Nanobody substitutions against ribosomal protein mS41

The target is small ribosomal subunit protein mS41 from Kickxellaceae, possibly a single domain of it: MGQFDNPETFLKTIGRGCEKFAEKFKDWDHLFRVSSAAMKSDMGIGPKQRKWILMWTNKFRLGINPYLIQTSKKHTMKRSERLARAKRRRHD

The starting nanobody binder, numbered sequentially rather than by an antibody scheme: EVQLVESGGGLVQPGGSLRLSCAASGRTSSIGSMAWFRQAPGQEREFVAGIFVNNGMTLYADSVRGRFTNSRDNSKNTLYLQMNSLRAEDTAVYYCAAQGYGPGFGRFDADSMDYWGQGTLVTVSS

Backbone model:
Amino acid sequence: MGQFDNPETFLKTIGRGCEKFAEKFKDWDHLFRVSSAAMKSDMGIGPKQRKWILMWTNKFRLGINPYLIQTSKKHTMKRSERLARAKRRRHD
Amino acid sequence: EVQLVESGGGLVQPGGSLRLSCAASGRTSSIGSMAWFRQAPGQEREFVAGIFVNNGMTLYADSVRGRFTNSRDNSKNTLYLQMNSLRAEDTAVYYCAAQGYGPGFGRFDADSMDYWGQGTLVTVSS
Repeated sequence: MGQFDNPETFLKTIGRGCEKFAEKFKDWDHLFRVSSAAMKSDMGIGPKQRKWILMWTNKFRLGINPYLIQTSKKHTMKRSERLARAKRRRHD
Repeated sequence: EVQLVESGGGLVQPGGSLRLSCAASGRTSSIGSMAWFRQAPGQEREFVAGIFVNNGMTLYADSVRGRFTNSRDNSKNTLYLQMNSLRAEDTAVYYCAAQGYGPGFGRFDADSMDYWGQGTLVTVSS
């Protein structure tokens, strides 16, 4: 099982906005037993996220661990720095 | 084919413990998951606990979560169910089941299981 044993960690790792729905999953068992229909009707999860969640839960059942998909804080800061630098260069 | 043989059933007092074993033999490389189901008289078979062979992940029915522990010895192709804090409502015939990688893989519905053992009786009575 490694480090994955709760919906929050799993959904954060698979990314694509799935982490927003972590609290809608009761527990680990619920995440792996829920149907697409229930995710749609009972939990309000969109088709893009439902497909992504189902793909990764199936991969995990097969023994494939999720990748860390969320970008690092370094990448986010670099983008912010670029915007600030672009502003300064317009004066030059 | 795959053969599944359960053992370890018996009579136990409420609050007691019991450990079930299920030995798998035959084409065990085709097994993707294994599970325990149980059936009380007059009831349908119900999922108790499941395990995925490739990563050892276990899932539990709400009624047994925290009291039962499912585990598997990969080298022996043997599934175990440690049952603690047993209650009268746990009385049932317990079945070992296994599932290949076909269309039903990943679901622990009785209809999705490909192989079944003969069952072992667990009676919880004072």

All structures and binding outcomes here are predictions, with no experiment behind them.

1. Problem: What does M57F do in the binder's CDR2? Solution: The variant is predicted to bind worse than the starting design, which remains the reference. Met57 lies against the target's Met1, Trp28, Phe32 and Phe60, whereas the Phe57 variant cannot be placed reliably. A flexible methionine may fit this aromatic patch more easily than a rigid ring.

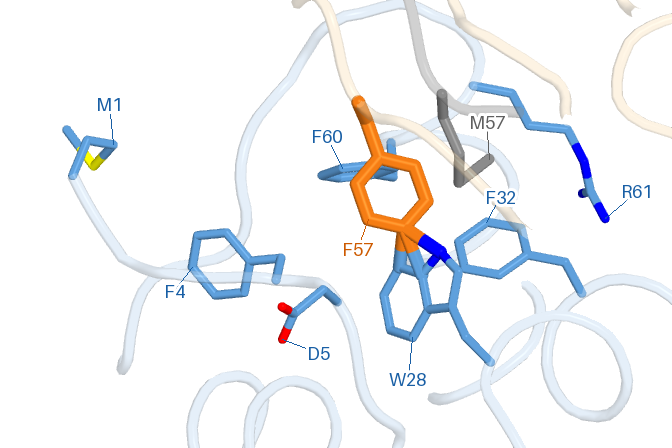
M57F, with the old side chain in gray, the new one in orange and target residues, including Trp28, Phe32 and Phe60, in blue. Only one of the repeated predictions is pictured each time, with dashes for its possible hydrogen bonds; only those that persist from model to model count as bonds in the text.

2. Problem: How does the CDR2 pair F52N/L59M fare? Solution: It comes out behind in the prediction. In the reference, Phe52 rests on the target's Arg61, and Leu59 on its Asp29 and Phe32. The variant's position is uncertain, and either losing the ring or exchanging a branched side chain for a linear one could be responsible.

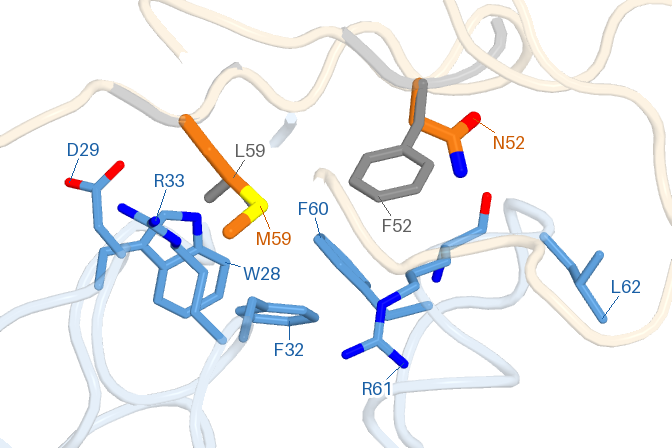
F52N/L59M laid onto the reference pose, near target Asp29, Phe32 and Arg61.

3. Problem: What happens with N55W/M57F, both in CDR2? Solution: This variant is expected to be a weaker binder. Asn55 hydrogen-bonds to the backbone of target Phe60 and touches Gly63, and a bulky tryptophan is unlikely to reproduce that bond. No dependable pose emerges, but M57F already loses alone, so the cost of Trp55 is unknown.

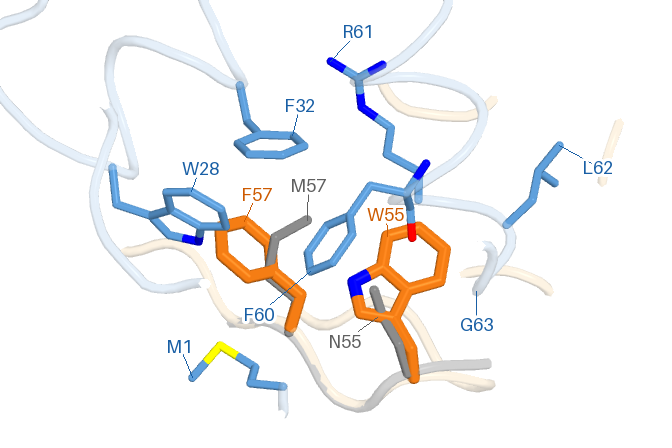
N55W/M57F laid onto the reference pose, near target Trp28, Phe32, Phe60 and Gly63.

4. Problem: What about N55M/Y101P, spanning CDR2 and CDR3? Solution: The pair is inferior by the score. Methionine lacks the amide with which Asn55 bonds to the target backbone, and proline removes the Tyr101 ring that sits against target Leu62. Either loss might explain the poorly defined complex.

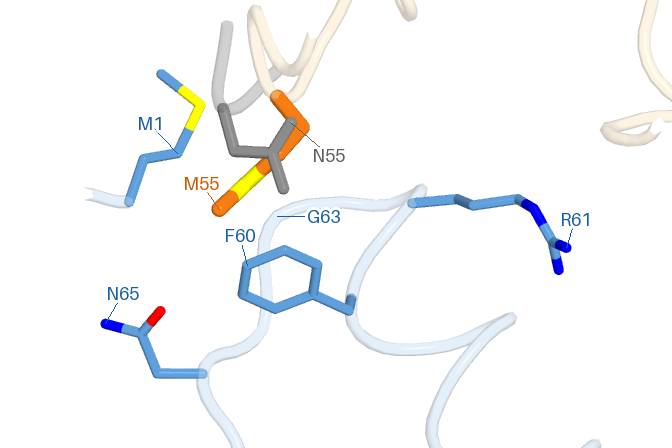
N55M near target Phe60, Arg61 and Gly63.

5. Problem: How does N54L/Y101F, in the same two loops, compare? Solution: It is predicted to bind better and becomes the reference. Both binder positions keep touching target Leu62, although Leu54 gives up Asn54's hydrogen bond to that residue's backbone, and the binder's Asn55 loses contact with Gly63. Less polar neighbors plausibly suit an exposed leucine, but neither substitution can be credited separately.

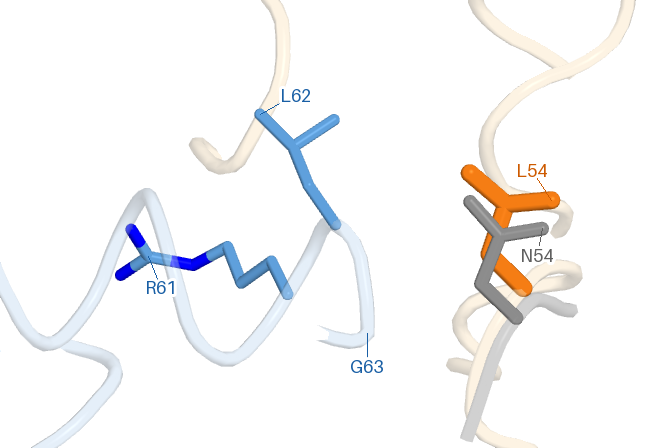
N54L beside target Arg61, Leu62 and Gly63.

6. Problem: What does G56E/L59M/G106L do? Solution: The variant comes out far behind in the prediction, with no settled binding mode. In the reference, Leu59 meets the target's Asp29, Phe32 and Arg33, while Gly56 grazes its Met1 and CDR3's Gly106 grazes its Phe32 and Arg61. Side chains in place of these glycines may crowd the interface or strain the loops, though Met59 could also contribute.

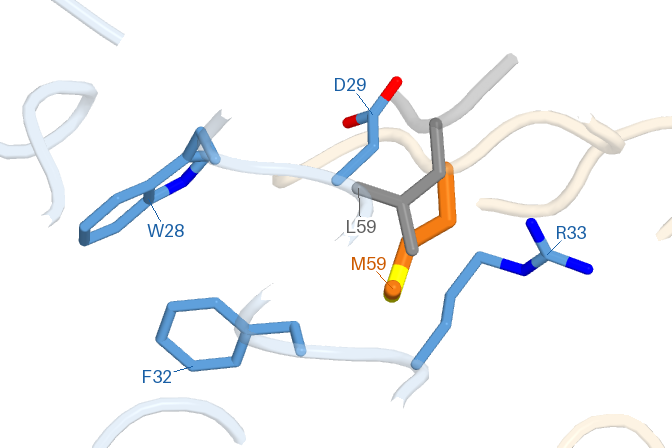
L59M among target Trp28, Asp29, Phe32 and Arg33.

7. Problem: What follows from L54N/G106A, which restores the original residue 54? Solution: It is expected to be a much weaker binder. Leu54's nonpolar contact with target Leu62 is traded for an amide, Gly106 gains a methyl group, and the docking becomes unreliable. Asn54 is compatible with the starting complex, which casts suspicion on Ala106 without isolating it.

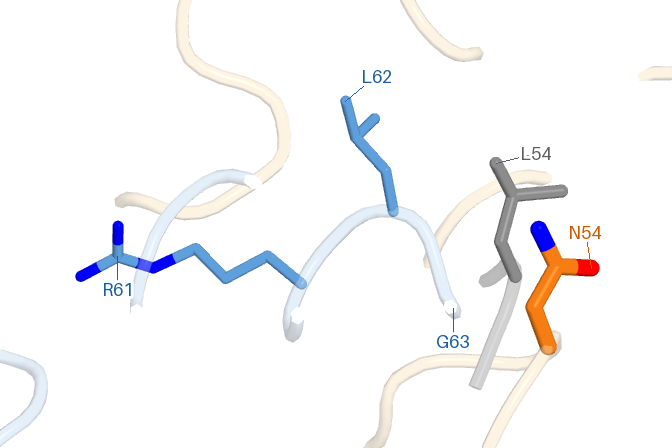
L54N beside target Arg61, Leu62 and Gly63.

8. Problem: How does N55L/T58S/F105P fare across CDR2 and CDR3? Solution: It is predicted to bind far worse, and its placement is unresolved. Leucine cannot make Asn55's hydrogen bond to target Phe60, and proline removes the Phe105 ring from the target's Arg61 and Leu62. These seem likelier causes than the mild change at Thr58, which only brushes target Asp29.

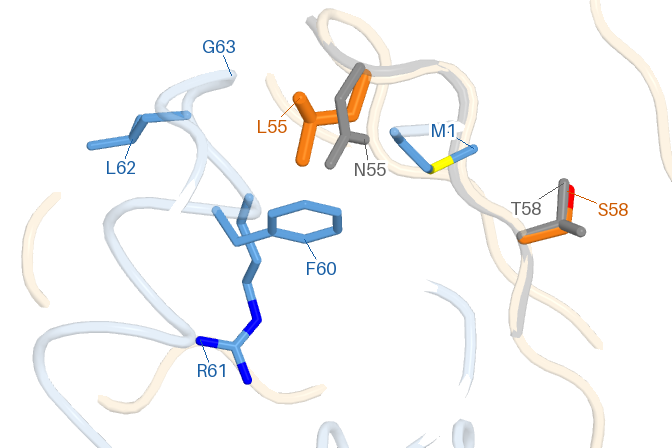
N55L/T58S laid onto the reference pose, with target Phe60, Arg61 and Leu62.

9. Problem: What does L54G do by itself in CDR2? Solution: It comes out behind in the prediction. Where Leu54 presses on target Leu62, glycine merely skims Arg61, Leu62 and Gly63. Farther away, the binder's Met57 loses target Met1, and its Arg65 loses a salt bridge to Asp27, although binder Asp62 also moves away from that like charge. In this setting, leucine appears to help seat the binder.

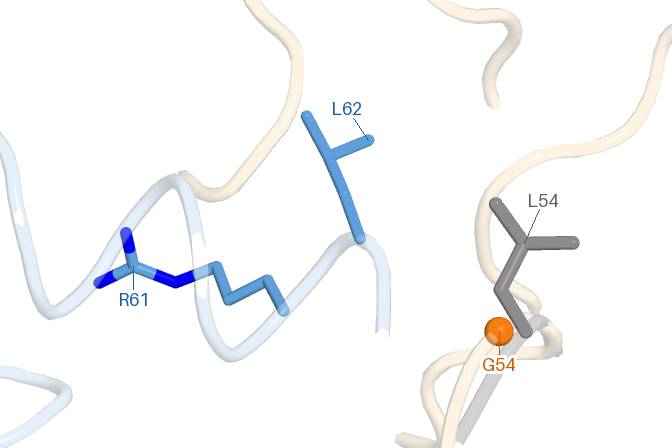
L54G next to target Arg61 and Leu62.

10. Problem: What is the effect of F101H in CDR3? Solution: The variant is inferior by the score. Phe101 leans on target Leu62, while histidine yields no trustworthy pose. Its smaller, more polar ring is probably a poorer partner for leucine than the ring of phenylalanine or tyrosine.

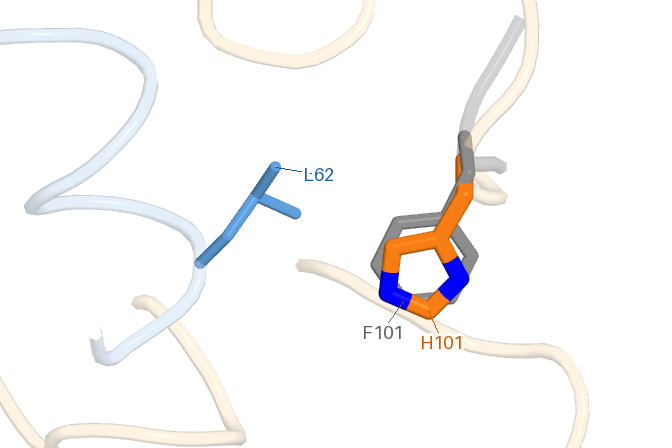
F101H beside target Leu62.

11. Problem: And G100P, one position earlier in CDR3? Solution: It is expected to be a weaker binder. Neither glycine nor proline makes lasting contact with the target here, and the only loss is between binder Met57 and target Met1. Proline restricts the backbone, so loop shape may be involved, but the contacts do not explain the result well.

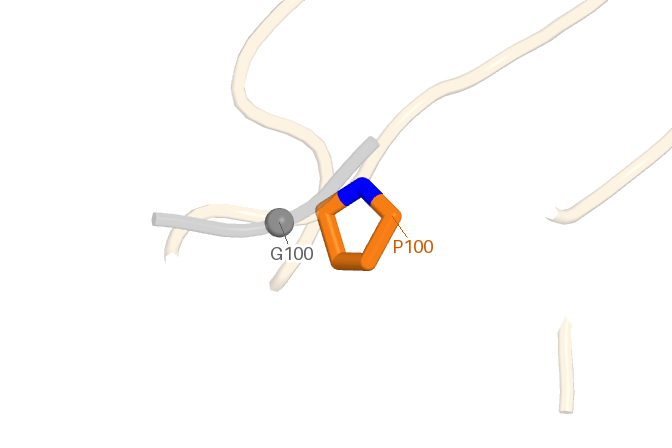
G100P, with no target residue close enough to be drawn.

12. Problem: How does L54F fare in CDR2? Solution: The variant is predicted to bind much worse. Leu54 fits against target Leu62, but with phenylalanine the binder finds no clear position. Both are hydrophobic, so the larger, flat ring is probably the wrong shape for this space.

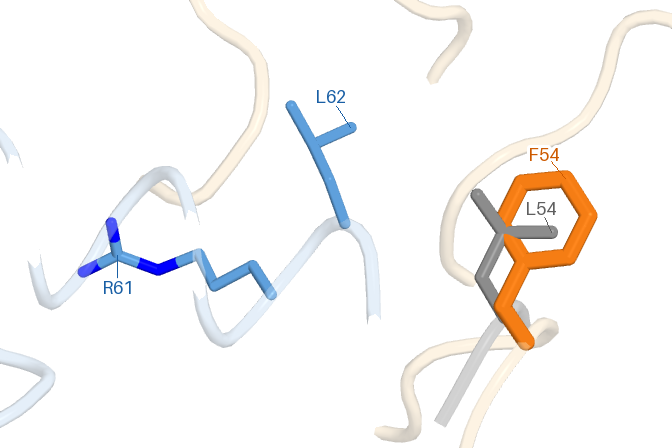
L54F laid onto the reference pose, beside target Arg61 and Leu62.

13. Problem: What happens with F52Y/L59G/F108L? Solution: It is far inferior by the score, and the complex is ill defined. Tyr52 adds a hydroxyl to the ring that meets target Arg61, and CDR3's Phe108 has no stable target contact to lose. Gly59 removes the side chain covering target Asp29, Phe32 and Arg33, which makes it the most obvious suspect, though an unproven one.

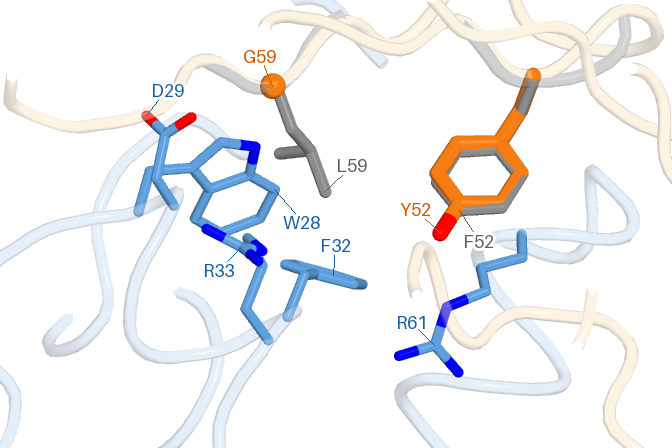
F52Y/L59G laid onto the reference pose, with target Asp29, Phe32, Arg33 and Arg61.

14. Problem: What does L59Y do alone in CDR2? Solution: It comes out far behind in the prediction. Leu59 nestles among the target's Asp29, Phe32 and Arg33, whereas the tyrosine variant cannot be docked with any certainty. Together with the methionine and glycine variants, this suggests a site that prefers leucine's size and branching.

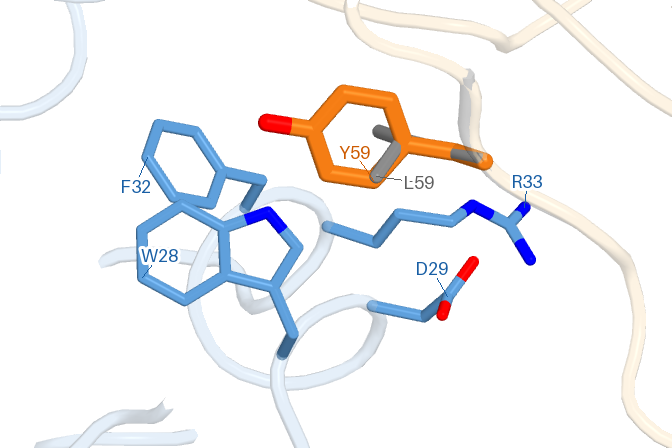
L59Y laid onto the reference pose, among target Trp28, Asp29, Phe32 and Arg33.

15. Problem: How do F52Y/L54G/G100P behave together? Solution: The variant is predicted to bind far better and becomes the reference. Tyr52 keeps the ring's contact with target Arg61 and adds a hydrogen bond to it. Gly54 only skims the target, and Pro100 makes no lasting contact. The binder's Arg107 now reaches target Arg33 and Ser35, bonding to Arg33 through backbone, while its Arg65 loses close packing with Asp29 and its Phe105 leaves Leu62. Since L54G and G100P each lose alone, the gain seems to need Tyr52 or the combination, perhaps through reshaped loops. F52Y is never tested alone.

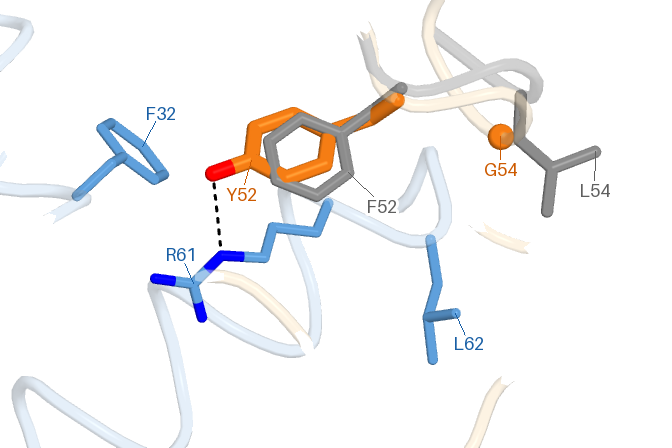
F52Y/L54G near target Phe32, Arg61 and Leu62.

16. Problem: What does F108Q do in CDR3? Solution: It is superior by the score and is carried forward as the reference. Phe108 had come to make a backbone hydrogen bond to target Arg33, which Gln108 hardly reaches. The binder's Phe105 gains a backbone hydrogen bond to target Asn58 and regains Leu62, and its Arg65 settles back against Asp29. Meanwhile, binder Gly106 and Arg107 lose backbone bonds to Arg61 and Arg33, respectively, and Met57 leaves Met1. The benefit is probably indirect, arising from a shift in CDR3.

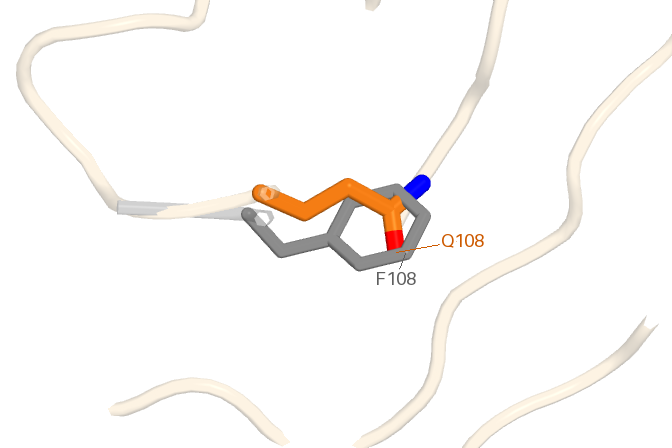
F108Q, with the old binder laid onto the new pose and no target residue close enough to be drawn.

17. Problem: What comes of P103N/G106A in CDR3? Solution: This is expected to be a far weaker binder, with no reliable pose. Pro103 has no persistent target contact, and Gly106 only brushes target Asn58 and Arg61, so lost contacts explain little. The loop's shape may depend on proline's rigidity or glycine's small size. Every variant replacing Gly106 loses heavily, though always alongside other substitutions.

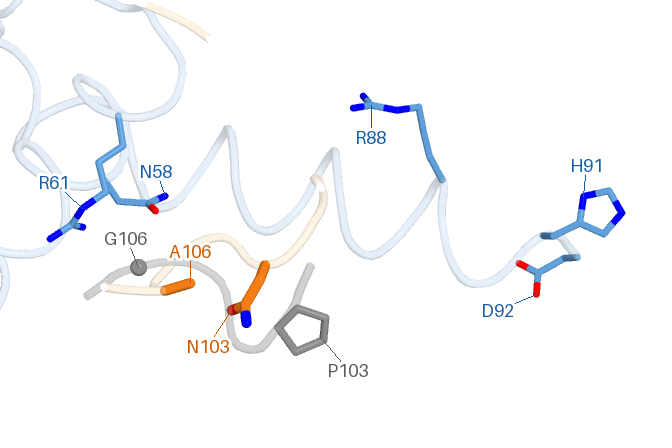
P103N/G106A, with target residues including Asn58 and Arg61.

18. Problem: How does T58R/F105E compare? Solution: It is predicted to bind far worse, and its arrangement is uncertain. Binder Thr58 lightly touches target Asp29, while Phe105 spreads over the target's Asn58, Arg61 and Leu62. Although both new charges could in principle find opposite charges nearby, glutamate cannot replace the ring's broad nonpolar surface. That is a plausible cause, but Arg58 may also contribute.

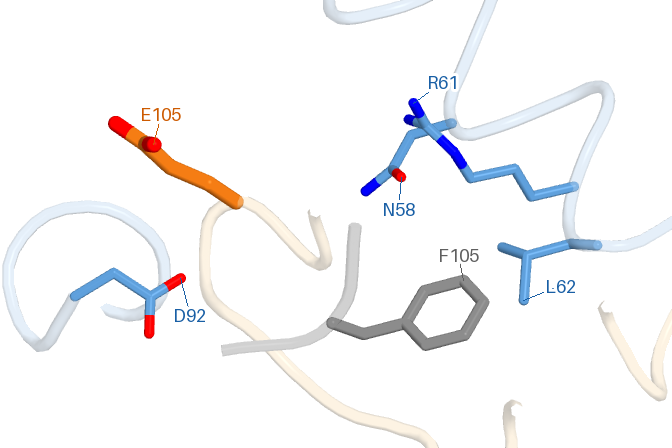
F105E laid onto the reference pose, near target Asn58, Arg61 and Leu62.

The best design is variant 16, which carries F52Y/N54G/G100P/Y101F/F108Q relative to the start. It is predicted to bind far better than the starting nanobody, with a confidently modelled interface.

Its sequence is: EVQLVESGGGLVQPGGSLRLSCAASGRTSSIGSMAWFRQAPGQEREFVAGIYVGNGMTLYADSVRGRFTNSRDNSKNTLYLQMNSLRAEDTAVYYCAAQPFGPGFGRQDADSMDYWGQGTLVTVSS

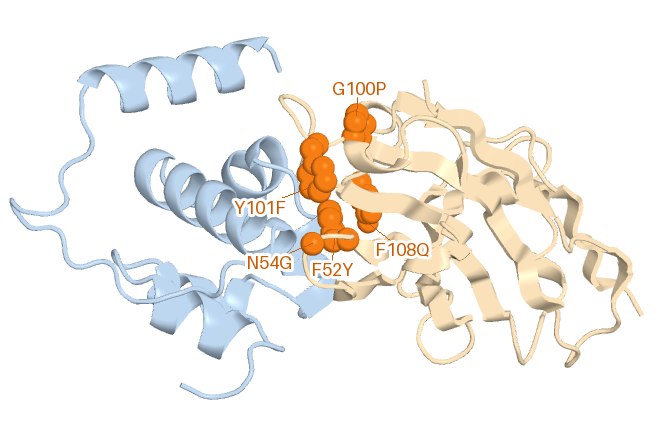
The final complex, with the target in pale blue, the binder in pale orange and side chains that differ from the start as orange spheres.

For this target, the predictions favor aromatic rings around its Arg61 and Leu62: a hydrogen-bonding Tyr52, along with Phe101 and Phe105. They favor a flexible Met57 against the target's Trp28, Phe32 and Phe60, a branched Leu59 against its Asp29 and Phe32, and Asn55 bonding to its Phe60 backbone.

The binder's Arg107 adds contact with target Arg33, Val34 and Ser35, including a hydrogen bond to the Arg33 backbone. The framework contributes too, although no variant tests it: Phe47 meets target Arg33, the Tyr60 backbone bonds to Asp29, and Asp62 and Arg65 form salt bridges with target Lys26 and Asp27/Asp29, respectively.

Away from these contacts, the predictions favor Gln108 over phenylalanine, and Gly54 and Pro100 only when combined with Tyr52. They disfavor phenylalanine at binder positions 54 and 57, tyrosine at 59 and histidine at 101. Replacing Asn55, Phe105 or Gly106 also looks unfavorable, although that evidence comes entirely from variants with several substitutions.